A helical minibinder against ferrous iron transport protein A

An exposed methionine, near the end of a short helix, lay at the centre of the binding site on bacterial ferrous iron transport protein A. Leucines and a loop proline flanked it, and acidic side chains bordered the patch.

Target sequence: MKRLSQIKQGRLVRIISFDNNDLLLKLMEMGCLPGESIKIDQIAPLGDPISIAVAGYSLSLRLSEADSIFVEELS

Starting binder, of 81 residues: SAAEENAKLVASGRLLTRIAKRYRRERPDMSAERLRFFINLIQEFINSLRAIPPSDDADEAIDDLEDIRDLYIEDLEDLLQ

All structures and effects on binding described here were computed rather than measured. In the starting complex, binder helix 1 laid L15, L16 and I19 against target L25, and its Y23 reached the backbone around the central methionine, target M28. Binder helix 2 covered that methionine with F37, F38 and L41. Each step made one or more substitutions in the best design so far, called the parent.

The first step, L16D, put aspartate in place of a helix 1 leucine that rested against target L25. The prediction was of a far worse binder, and the parent was kept. The variant could not be placed on the target with confidence. A likely reason was that a carboxylate must give up water to sit beside a leucine, which offers no polar partner in return.

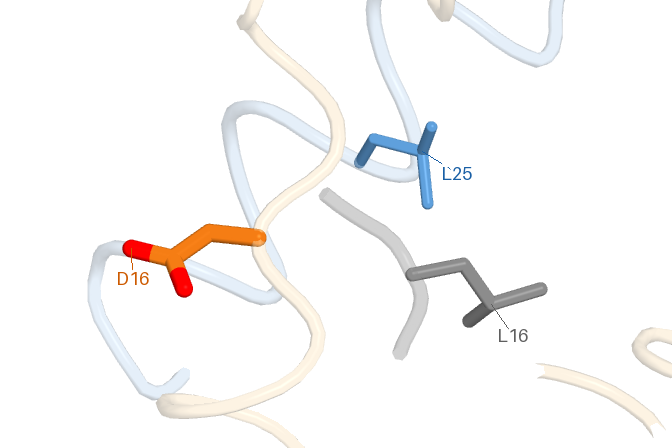
L16D laid onto the parent's pose near target L25, with the old side chain in gray, the new one in orange and the target in blue. Only one of the repeated predictions is pictured each time, with dashes for its possible hydrogen bonds; only those that persist from model to model count as bonds in the text.

L16F exchanged the same leucine, the neighbour of target L25, for an aromatic residue. Compared with the parent, it was predicted to reduce affinity and was dropped. Again no reliable binding geometry emerged. Since phenylalanine is also nonpolar, the result suggested that size and shape mattered here as well, with a rigid ring fitting less well than a branched chain.

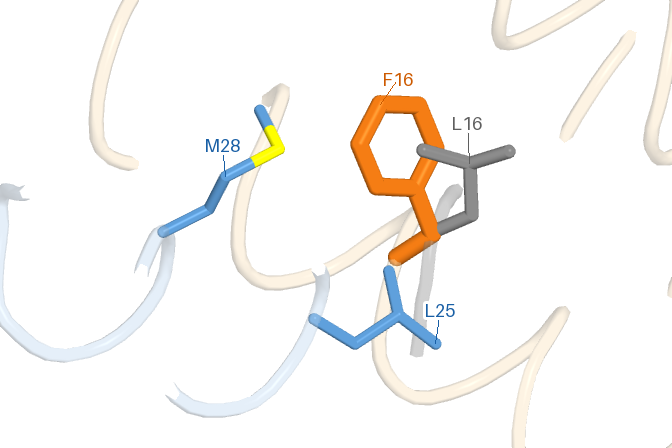
L16F beside target L25 and M28.

L15Y changed the adjacent helix 1 leucine, which also lay against target L25. Applied to this binder, it yielded a design about equivalent to the parent in predicted affinity, and it was not retained. The tyrosine kept the contact with L25 and extended to target E29, touching it and forming a hydrogen bond. Meanwhile binder R22 lost its hydrogen bond to the E29 backbone, so gain and loss may have cancelled.

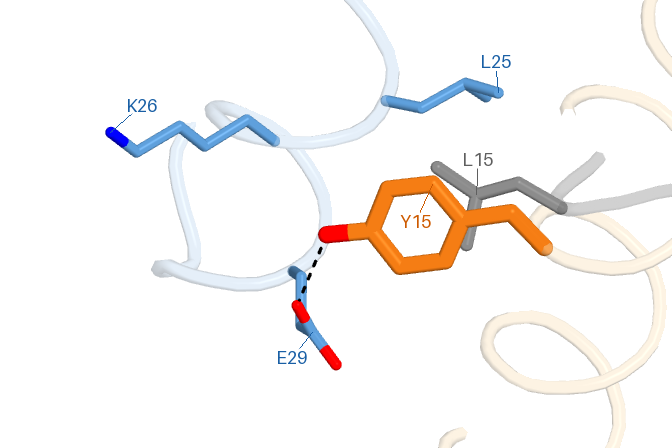
L15Y with target L25, K26 and E29.

On helix 2, F37D replaced a phenylalanine that spanned target M28, L33 and P34. The calculation marked it as probably a much worse binder, and the parent stood. No dependable complex was obtained. Aspartate presumably removed a broad cover from the target's helix and loop while bringing charge to a nonpolar surface.

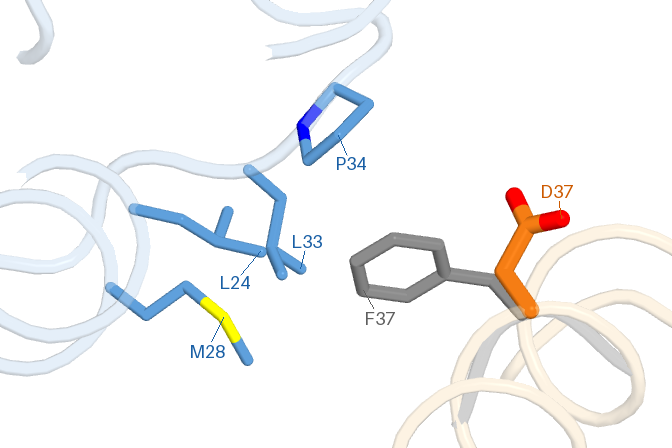
F37D laid onto the parent's pose, with target L24, M28, L33 and P34.

Y23F+R34H+F38V altered three binder residues that met target L33. In addition, Y23 made hydrogen bonds to the backbone of target M28 and G31, R34 formed a salt bridge with target E36, and F38 lay on target M28. Together the substitutions were predicted to preserve the parent's affinity, and none was kept. F23 rested on target M28 and L33 without the hydrogen bonds, H34 lay against target L33 and E36, and V38 only grazed L33. The lost polar contacts seemed dispensable in this combination, although one substitution could have compensated for another.

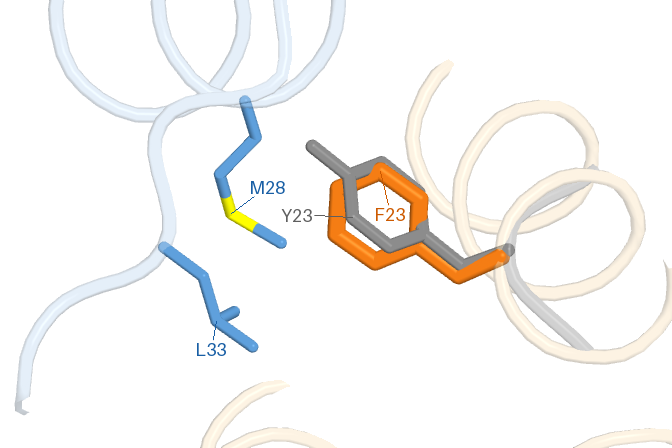
Y23F near target M28 and L33, with the old binder laid onto the new pose.

F38L shortened the helix 2 side chain that covered target M28 and L33. In the model it gave a binder on a par with the parent, which remained in place. The leucine made only glancing contact with both residues, and binder F37 lost its contact with M28, while binder loop residue R27 gained a hydrogen bond to the backbone of target G31. A smaller nonpolar residue was apparently tolerable, perhaps because the contacts around it could adjust.

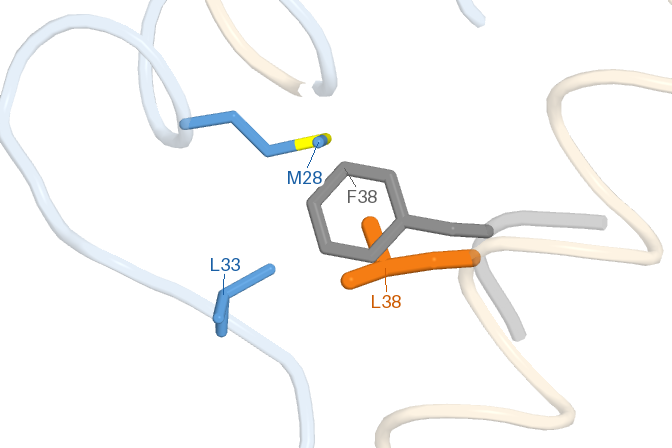
F38L beside target M28 and L33.

S12E replaced a helix 1 serine that lightly brushed target D22 and L25. The predicted verdict was a neutral change, and the serine stayed. The glutamate leaned on L25 but brought its negative charge close to that of D22. Added packing may have been offset by repulsion.

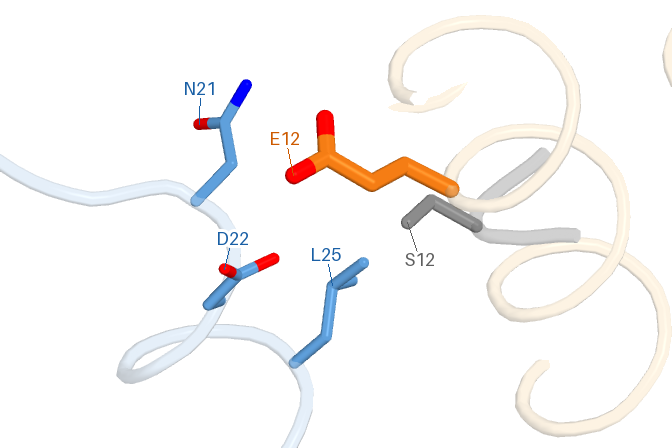
S12E with target N21, D22 and L25.

S12M put a long, uncharged side chain in place of the same serine, at the fringe of target D22 and L25. Relative to the parent, it was expected to leave affinity about the same and was set aside. The methionine lay along target N21, D22 and L25. Covering more of this partly polar rim seemed to bring little benefit in itself.

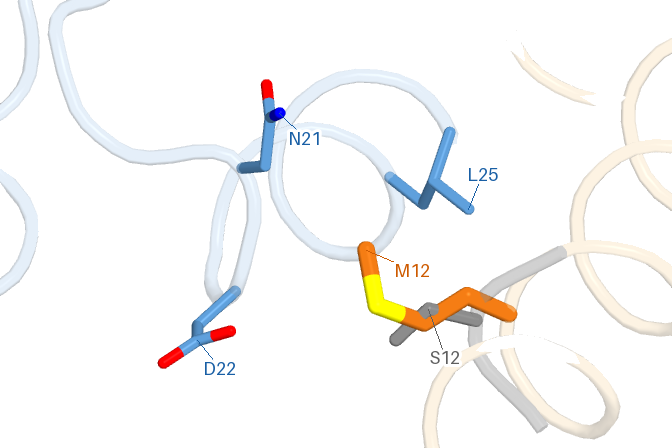
S12M with target N21, D22 and L25.

F45M changed a helix 2 phenylalanine that rested on target N21 and L25. It produced a binder computed to be equivalent to the parent and was not carried forward. The methionine made no lasting contact with the target, which implied that the ring's contacts had contributed little.

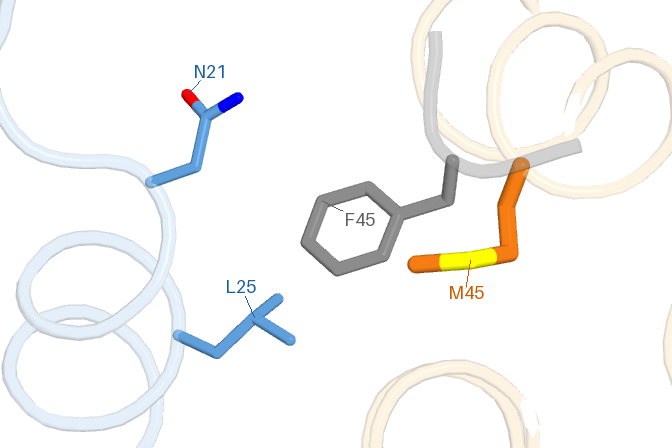
F45M near target N21 and L25.

R34Q replaced the helix 2 arginine that lay on target L33 and paired with target E36. The prediction pointed to a better binder, and this variant became the parent. The glutamine kept the contact with L33 and, in place of the salt bridge, formed a hydrogen bond to the backbone of target P34. An exposed salt bridge competes with water and restrains a long side chain, so a shorter amide bonded to the backbone may have been the better bargain.

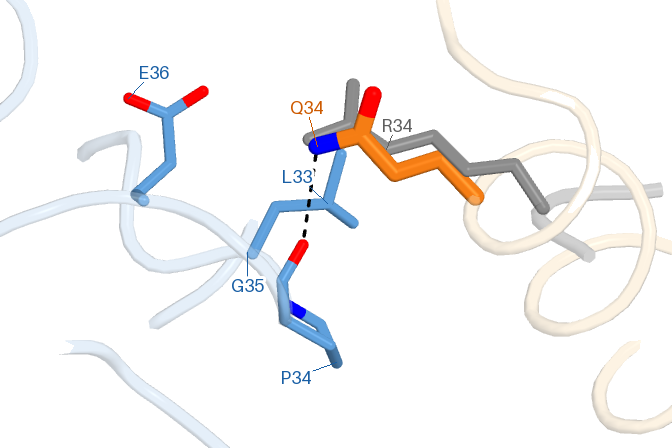
R34Q beside target L33, P34, G35 and E36.

F45I was made in the new parent, where the phenylalanine touched target L25. It was predicted to maintain affinity, and the parent was unchanged. Like methionine before it, isoleucine had no persistent contact with the target, supporting the view that binder position 45 was peripheral.

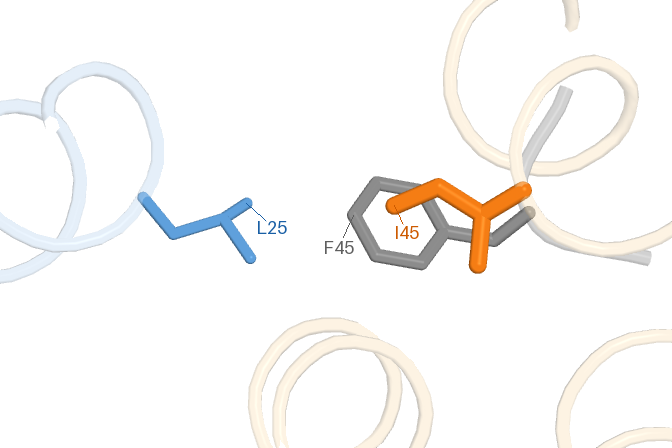
F45I near target L25.

L16A+R27K+Q34I involved both binder helices and the loop between them. In the parent, L16 lay against target L25, R27 formed a salt bridge with target E36, and Q34 touched target L33 while bonding to the backbone of target P34. The combination yielded a far looser binder in the model and was discarded. A16 scarcely reached target L25, K27 scarcely reached target E36, and I34 rested on target P34 with no hydrogen bond. Binder Y23 also stopped packing against target M28. Contacts had thinned across the site, so the loss could not be assigned to any single substitution.

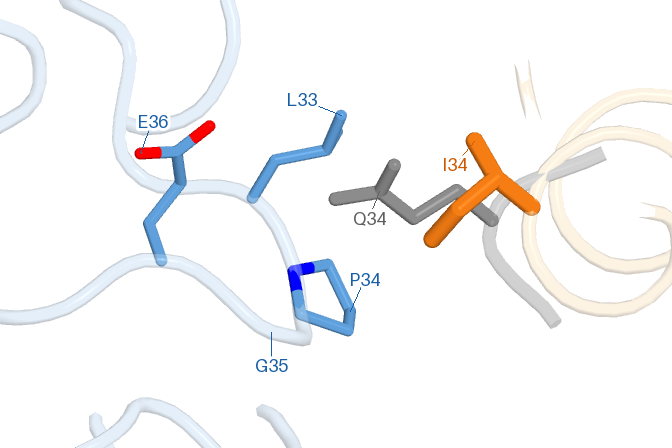
Q34I with target L33, P34, G35 and E36.

S12D+L15Y+F45I changed three binder residues around target L25, which the serine brushed and the leucine and phenylalanine lay against. The computed result indicated a better binder, and all three substitutions passed into the parent alongside R34Q. D12 now rested on L25, Y15 lay across target L25 and E29 with a hydrogen bond to the latter, and I45 had no stable contact. L15Y alone had been neutral in the starting design, as had F45I in the R34Q parent, and S12D was never tried alone. The gain could therefore have come from the aspartate or from the substitutions acting together.

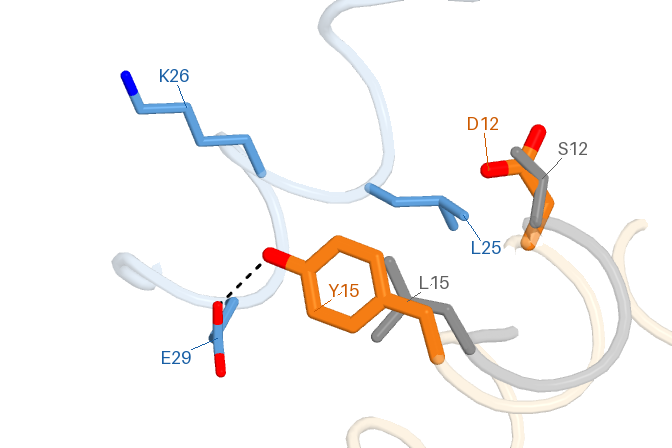
L15Y and S12D with target L25, K26 and E29.

N47D introduced a negative charge at a helix 2 position with no regular contact with the target. Compared with the parent, it was predicted to leave affinity much as it was, and it was not adopted. The aspartate likewise stayed clear of the target, which probably explained the lack of effect.

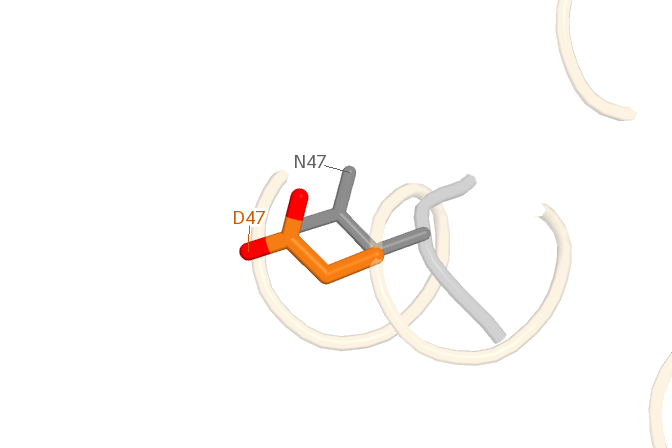
N47D, with no target residue near enough to be drawn.

M30L exchanged a methionine in the binder's connecting loop that only skimmed target L33. Applied to the parent, it gave a binder predicted to be tighter, and it was carried forward. The leucine touched L33 just as lightly, so the contacts did not explain the gain. One possibility was that a less flexible side chain steadied the loop.

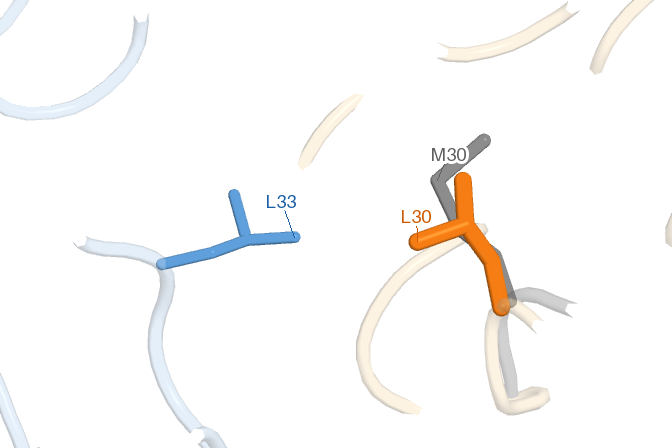
M30L near target L33.

Y15F+Y23F+F38E replaced three aromatic binder residues. Y15 lay along target L25, K26 and E29 and made a hydrogen bond to E29. Y23 and F38 both covered target M28 and L33, and Y23 also bonded to the M28 backbone. By prediction this was a far worse binder, and the parent was retained. The variant had no well-defined placement on the target. A glutamate facing nonpolar residues was a plausible cause, since Y23F had been tolerated alongside a valine at position 38. Both tyrosine hydroxyls were removed as well, however, and the effects could not be separated.

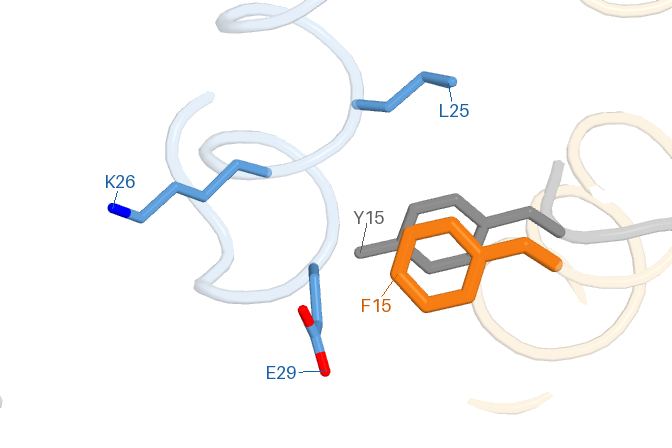
Y15F with target L25, K26 and E29.

D12N+L16V+L30F altered the binder aspartate and leucine that rested on target L25, together with the loop leucine that grazed target L33. Against the parent, the set was predicted to reduce affinity sharply and was rejected. No trustworthy arrangement of the complex was found. Valine is shorter than leucine and less suited to a helix, and its involvement would agree with the other results at position 16. The lost charge at position 12 or the larger residue in the loop could also have contributed.

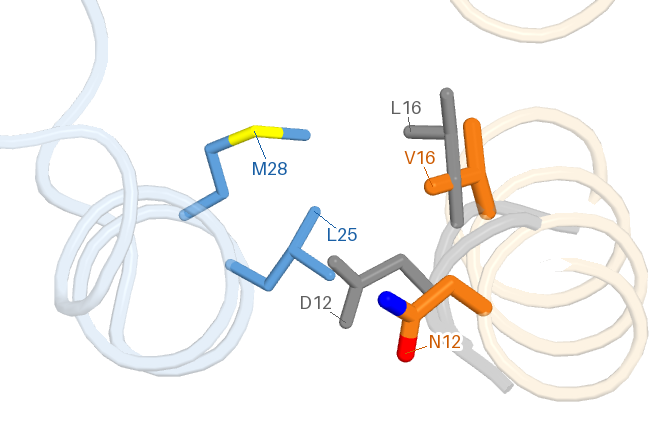
L16V and D12N with target L25 and M28.

The best design overall was thus the parent established by M30L. It carried S12D+L15Y+M30L+R34Q+F45I, was predicted to bind far better than the starting design, and had a confidently modelled interface.

Final sequence: SAAEENAKLVADGRYLTRIAKRYRRERPDLSAEQLRFFINLIQEIINSLRAIPPSDDADEAIDDLEDIRDLYIEDLEDLLQ

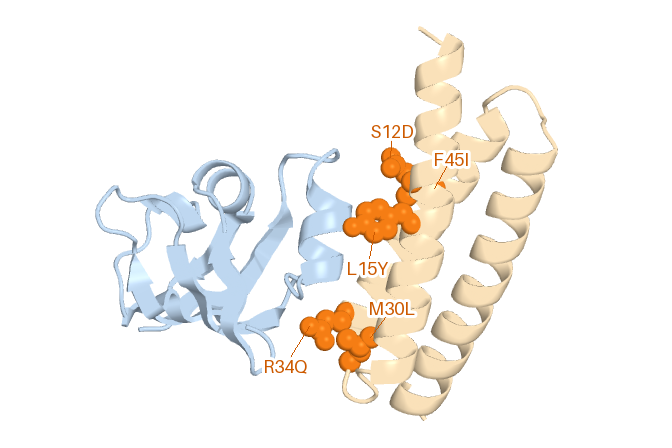
The whole final complex, with the target in pale blue, the binder in pale orange and the side chains that differ from the start as orange spheres.

For this target, the predictions favored nonpolar cover over L25, M28 and L33, supplied by binder L16, I19, Y23, F37, F38 and L41. The clearest preferences were for leucine at position 16, where every variant fared worse, and for phenylalanine over aspartate at 37. Position 38 accepted smaller nonpolar residues, while I19 and L41 were never varied. Positions 45 and 47 were indifferent to the single substitutions tried.

Around that core, the predictions favored glutamine at binder position 34, which in the final model made hydrogen bonds to target E36 and the P34 backbone, and leucine at loop position 30. Aspartate at 12 and a tyrosine at 15 that reached target E29 were favored as part of a set with isoleucine at 45. Binder K8 and R27 completed the rim through salt bridges with target D22 and E36, though neither was tested alone. The choices to avoid, by these predictions, were acidic side chains in the nonpolar core, at 16, 37 and probably 38, and a bulky ring, or possibly a shortened side chain, in place of the leucine at 16.